Designing a nanobody against an antibiotic biosynthesis monooxygenase

The binder covers a patch of helices, loops and strand on an antibiotic biosynthesis monooxygenase from Alphaproteobacteria, a surface that mixes greasy side chains with charged ones. All structures and binding outcomes here come from computer prediction, and none has been measured in an experiment.

Target sequence: MTAHIIETVTFRLEDGVSKQRFLETVAASTEFIKNRPGFIARRLSCGEDGTWVEHIEWATLEAAQSAAAALPKTESVRPFLDCINGPSAVLRHSVLAVSA

Starting nanobody: QVQLAETGGGLVQPGGARTLSCAASESSLKIYLMGWYRQAPGKPRELVAEISFLGAEFYGDSLKGRFTISRDNAANTVNLQMNNLAPEDTALYYCNALIRKGGKIRDYWGQGTQVTVSS

Residues are numbered sequentially along each chain, not by an antibody scheme. At the start, the binder's CDR1 reaches target Glu14, Pro72, Lys73 and the stretch from Arg78 to Ile84. CDR2 lies against target Gln65 to Ala69 and Leu81 to Ala89, while CDR3 meets target Arg78 and Asp82. Each candidate is made from, and compared with, the best design so far, called the template. All swaps are in the binder.

1. Problem: Is Tyr32Trp/Phe53Ala harmful or helpful? Solution: Very harmful, the prediction suggests. In the template, Tyr32 in CDR1 rests on target Arg78 and Leu81 and hydrogen-bonds to Asp82, while Phe53 in CDR2 covers target Leu81, Ile84 and Gly86. The candidate cannot be placed reliably, so its contacts are unknown. Losing both the hydroxyl and the phenyl ring may be too much.

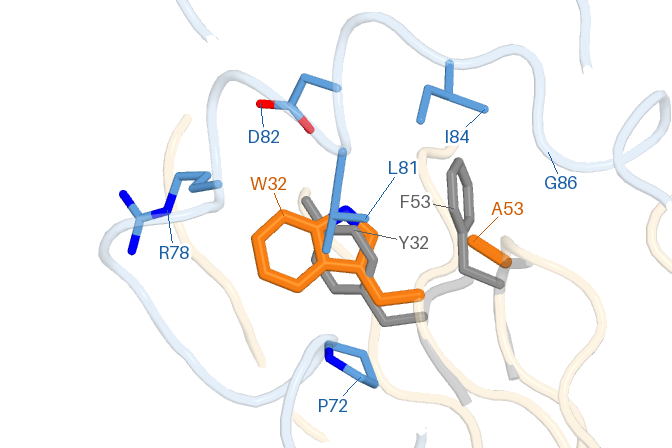
Tyr32Trp/Phe53Ala near target Arg78, Leu81, Asp82 and Ile84, with old side chains gray, new ones orange and target residues blue. Here and below, any dashes link polar atoms that lie close in one sampled model; a bond that most other predictions lack is treated as absent in the text.

2. Problem: Does Ser52Thr/Lys104Glu compromise binding relative to the template? Solution: No, it is a predicted improvement. Ser52 in CDR2 has no lasting contact, whereas threonine, with its extra methyl group, packs against target Pro72. Position 104 in CDR3 stays free of steady contact, and binder Leu54 and Arg71 let go of target Ala89. The new packing is a plausible cause, though the charge reversal could contribute. This becomes the template.

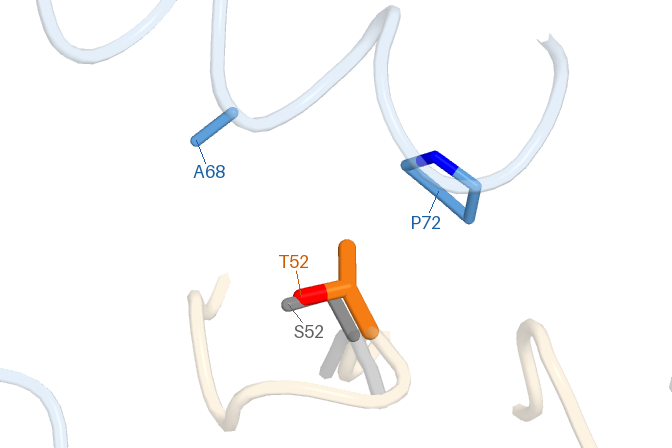
Ser52Thr beside target Ala68 and Pro72.

3. Problem: The Leu54Gln/Phe58Leu candidate and the template bind about equally. True or false? Solution: False; the candidate is predicted to bind far worse. In CDR2, Leu54 sits on target Leu81 and Ile84, but glutamine moves to Val9 and Leu91. Phe58 spans target Gln65, Ala68 and Ala69, of which leucine keeps only Ala69. A new salt bridge from binder Glu50 to target Lys73 apparently cannot repay the lost nonpolar packing.

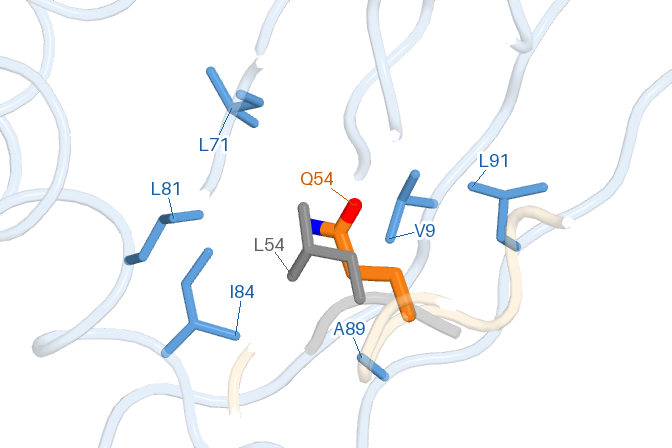
Leu54Gln among target Val9, Leu81, Ile84 and Leu91.

4. Problem: What happens to affinity with Tyr32Val/Leu54Ile? Solution: Predicted affinity falls sharply. Valine touches target Pro72 in place of tyrosine's partners, and isoleucine leaves target Leu81 and Ile84 for Ala89. Binder Arg100 also comes close to the like-charged target Arg78. Both new side chains are greasy, so shape and reach seem to matter too.

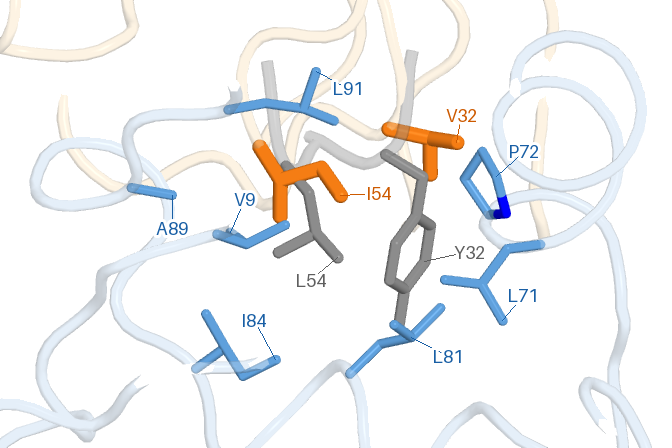
Tyr32Val/Leu54Ile near target Pro72, Leu81, Ile84 and Ala89.

5. Problem: Is Ile105Val/Arg106Gly harmful or helpful? Solution: Helpful, according to the prediction. Valine leans on target Arg78 just as isoleucine does, and neither residue at 106 holds a steady contact. The contacts therefore do not explain the gain. Both CDR3 swaps enter the template.

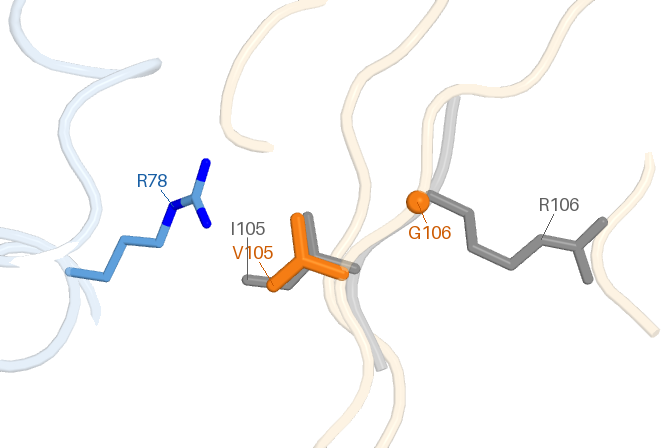
Ile105Val/Arg106Gly beside target Arg78.

6. Problem: Does Ala56Arg/Phe58Thr compromise binding? Solution: Yes, severely, as modelled. Ala56 in CDR2 only grazes target Ala68 and Leu91, while arginine lies along Gln65 and Ala68 and hydrogen-bonds to the Gln65 backbone. Threonine, however, keeps none of Phe58's contacts. The arginine is probably a poor substitute for a broad ring against this helix.

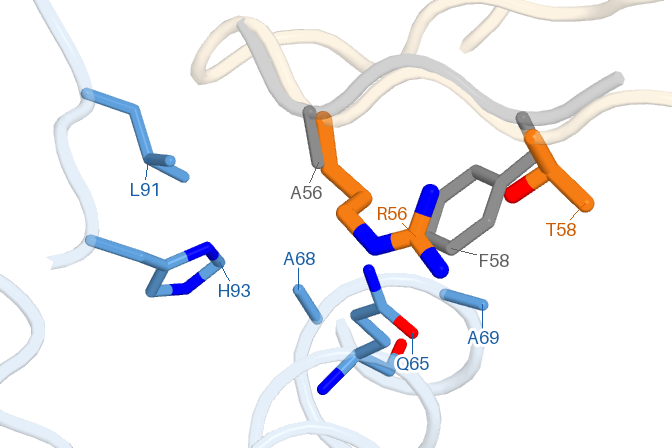
Ala56Arg/Phe58Thr facing target Gln65, Ala68 and Ala69.

7. Problem: Leu98Lys/Arg100Leu leaves binding about the same. True or false? Solution: False; computed binding is much weaker. In CDR3, Arg100 forms a salt bridge with target Asp82, which leucine cannot make. Lys98 loses leucine's faint touch on target Pro72 and Arg78, and binder Thr52 slips off Pro72. The missing charge pair is a likely part of the cost.

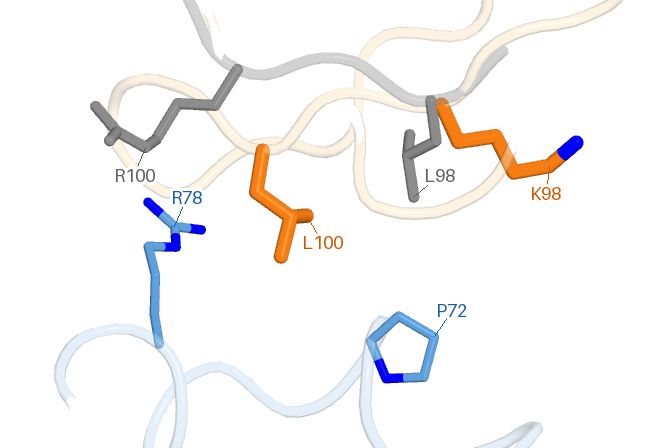
Leu98Lys/Arg100Leu near target Pro72 and Arg78, with the old binder laid onto the new pose.

8. Problem: What happens to affinity with Phe53Tyr/Leu54Phe? Solution: Predicted affinity falls. Tyrosine keeps Phe53's packing and adds hydrogen bonds to the backbone of target Ile84 and Gly86. Phe54 keeps the template leucine's partners, target Val9, Leu81 and Ile84, and adds Leu71, Phe80 and Ala89. These richer contacts do not account for the decline, though crowding is a possibility.

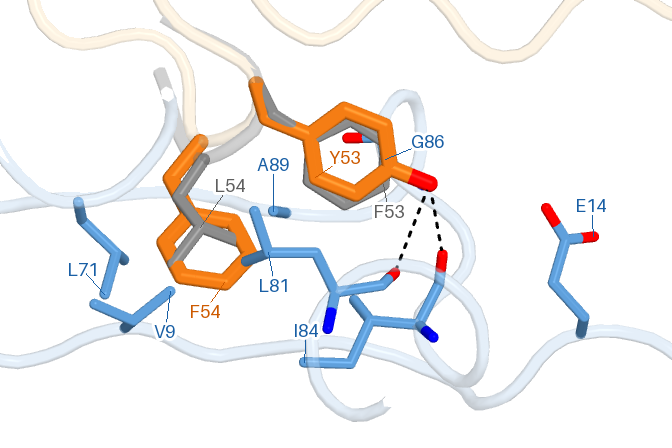
Phe53Tyr/Leu54Phe among target Val9, Leu71, Leu81, Ile84 and Gly86.

9. Problem: Is Leu33Met/Arg100Thr harmful or helpful? Solution: Harmful, the calculation suggests. Methionine in CDR1 settles on target Pro72 and Lys73, which the template's Leu33 only brushes. Threonine gives up the salt bridge to target Asp82, and that loss seems to outweigh the added packing.

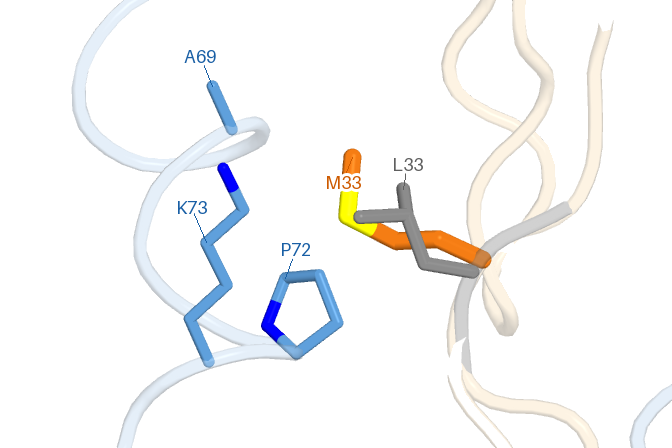
Leu33Met beside target Pro72 and Lys73.

10. Problem: Does Tyr32Asn/Phe53Leu compromise binding? Solution: Yes, the predicted loss is large. Asparagine abandons target Arg78, Leu81 and Asp82 and scarcely reaches Pro72. Leucine retains target Leu81 and Gly86 but misses Ile84. The contacts change most at 32, where a short polar side chain seems unable to replace the ring.

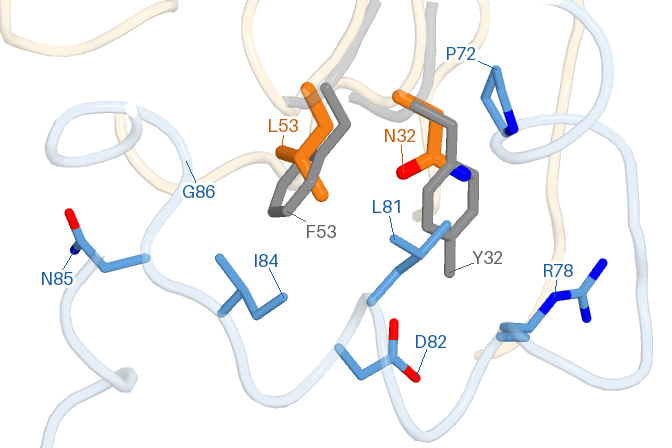
Tyr32Asn/Phe53Leu near target Pro72, Arg78, Leu81, Asp82 and Ile84.

11. Problem: Phe53Leu/Arg100Lys binds about as well as the template. True or false? Solution: False; it is predicted to bind better. Leucine now covers target Leu81, Ile84 and Gly86, as phenylalanine does, and lysine preserves the salt bridge to Asp82. Binder Lys30 gains a hydrogen bond to the backbone of target Leu81. Neither swap can be credited alone, but Leu53 is evidently acceptable here, which points to Tyr32Asn in the previous candidate. This is the new template.

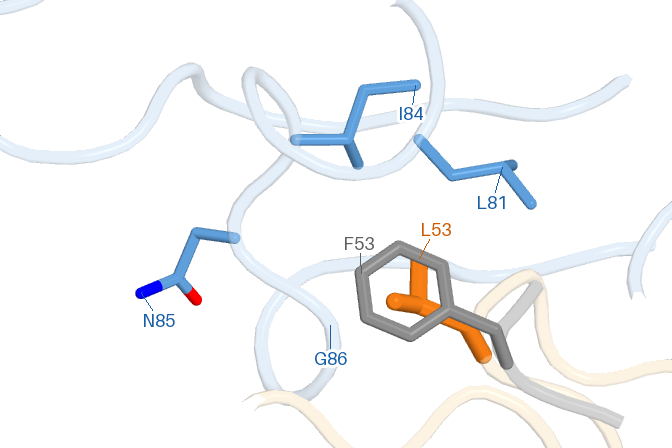
Phe53Leu against target Leu81, Ile84 and Gly86.

12. Problem: What happens to affinity with Tyr32Lys/Leu53Met? Solution: Modelled affinity drops steeply. Lysine forms a salt bridge with target Asp82 but loses the packing on Arg78 and Leu81. Methionine keeps target Leu81 and Ile84 while losing Gly86, and binder Thr52 and Leu54 part from target Pro72 and Val9, respectively. Engaging Asp82 seems not to be enough at 32.

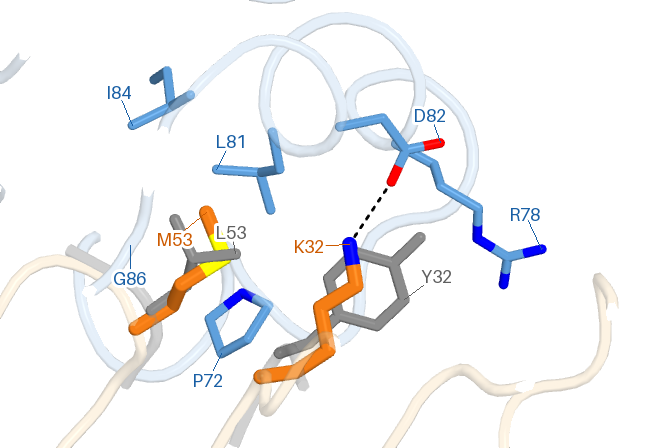
Tyr32Lys/Leu53Met near target Arg78, Leu81, Asp82 and Gly86.

13. Problem: Is Tyr32Trp/Leu54Glu harmful or helpful? Solution: Very harmful, by prediction. No dependable pose emerges, so any explanation is tentative. Tryptophan lacks the hydroxyl that suits target Asp82, and glutamate puts a charge where leucine meets the nonpolar target Val9, Leu81 and Ile84.

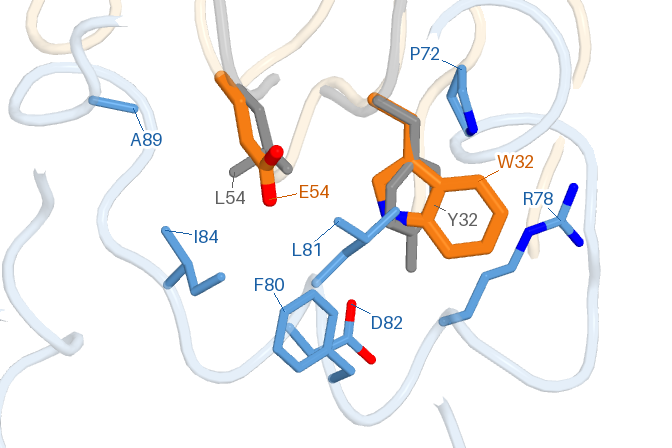
Tyr32Trp/Leu54Glu near target Arg78, Leu81, Asp82 and Ile84, with the candidate laid onto the earlier design's pose.

14. Problem: Does Tyr32Ser/Gly55Arg compromise binding? Solution: Yes, heavily, in the prediction. Serine touches target Pro72 instead of tyrosine's partners, so a hydroxyl on a short side chain appears insufficient. In CDR2, Gly55 skims target Leu91, whereas arginine hydrogen-bonds to the backbone of Ala89. Meanwhile binder Leu53 loses target Ile84 and binder Leu54 loses target Leu81, suggesting that the loop sits less well.

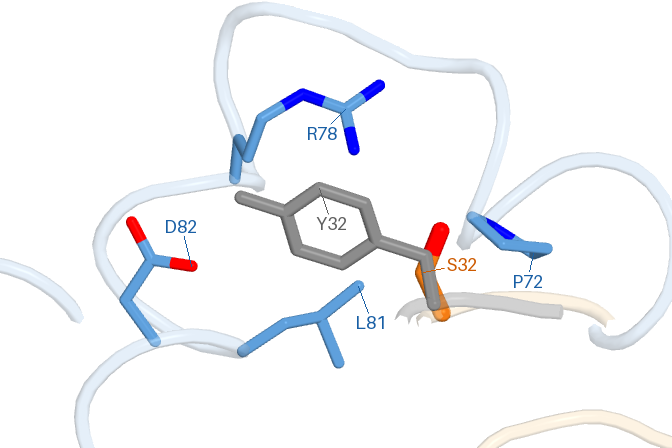
Tyr32Ser near target Pro72, Arg78, Leu81 and Asp82.

15. Problem: Tyr32Val/Leu54Trp and the template bind about equally. True or false? Solution: False; the candidate is expected to bind far worse. Its placement is too uncertain to give contacts. Valine has neither tyrosine's reach nor its hydroxyl, and tryptophan may fit poorly in the space leucine occupies.

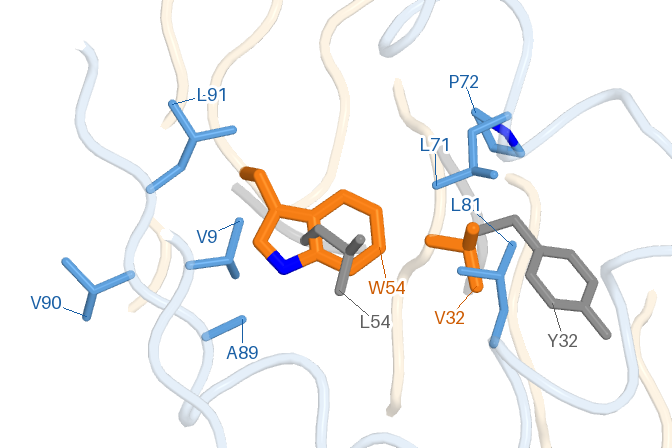
Tyr32Val/Leu54Trp near target Val9, Pro72, Leu81 and Leu91.

16. Problem: What happens to affinity with Gly55Ser/Ala56Val? Solution: Computed affinity falls. Serine adds a hydrogen bond to the backbone of target Ala89, and valine firms up alanine's light contact with target Ala68 and Leu91. Yet binder Thr52 loses target Pro72, and binder Leu54 loses target Val9. Extra bulk here may nudge the neighbors out of place.

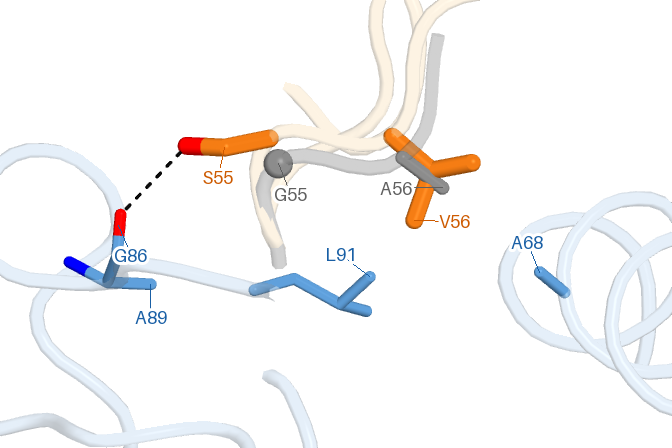
Gly55Ser/Ala56Val beside target Ala68, Ala89 and Leu91.

17. Problem: Is Tyr32Ile/Leu53Asn harmful or helpful? Solution: Strongly harmful, as predicted. Isoleucine trades tyrosine's contacts for target Pro72. Asparagine makes only glancing contacts where leucine lies firmly on target Leu81, Ile84 and Gly86, and binder Lys30 loses its bond to the Leu81 backbone. A small polar amide probably suits this greasy patch poorly.

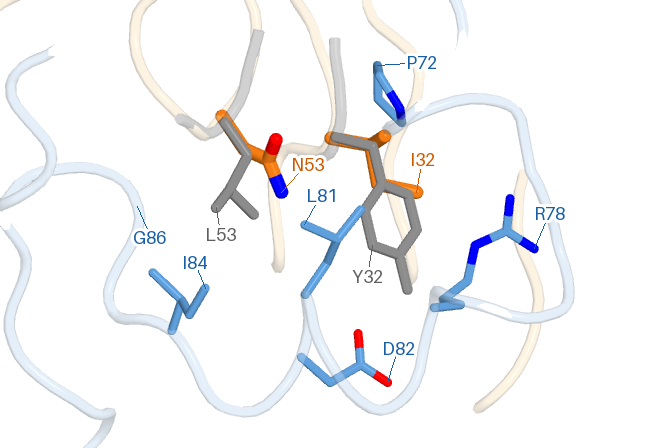
Tyr32Ile/Leu53Asn near target Pro72, Leu81, Ile84 and Gly86.

The best design is candidate 11, which carries Ser52Thr/Phe53Leu/Arg100Lys/Lys104Glu/Ile105Val/Arg106Gly. It is predicted to bind far better than the starting nanobody, with a confidently modelled interface.

Final sequence: QVQLAETGGGLVQPGGARTLSCAASESSLKIYLMGWYRQAPGKPRELVAEITLLGAEFYGDSLKGRFTISRDNAANTVNLQMNNLAPEDTALYYCNALIKKGGEVGDYWGQGTQVTVSS

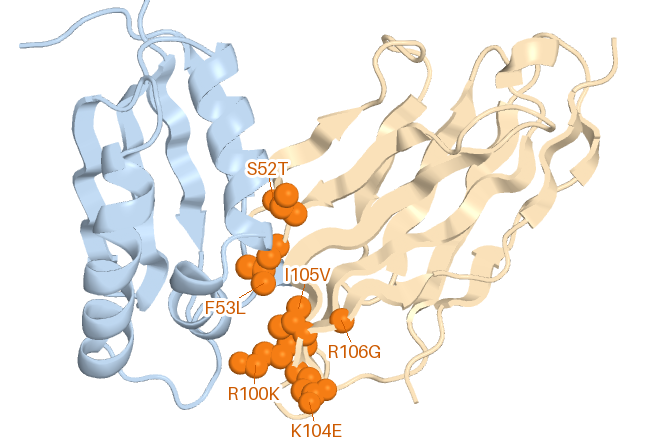
The final complex, with the target pale blue, the binder pale orange and side chains that differ from the start as orange spheres.

The predictions favor a binder that covers target Leu81 and Ile84 with nonpolar side chains and meets Asp82 with polar and positive ones. Binder Tyr32 does some of each, and every candidate replacing it fares far worse, although each also carries a second swap. Leucines suit binder positions 53 and 54, and Phe58 suits the helix at target Gln65 to Ala69. Position 100 favors a positive charge for target Asp82, while binder Thr52 and Val105 supply modest packing on target Pro72 and Arg78. Binder Lys30, paired with target Glu14, and framework Arg71 and Ala75, at target Gly86 and Pro87, complete the interface but are never swapped.

The predictions disfavor candidates that replace Tyr32 or Leu54, shrink Phe58, neutralize position 100 or enlarge Gly55 and Ala56. They favor modest swaps that preserve the central contacts, and extra contacts alone are no promise of better predicted binding.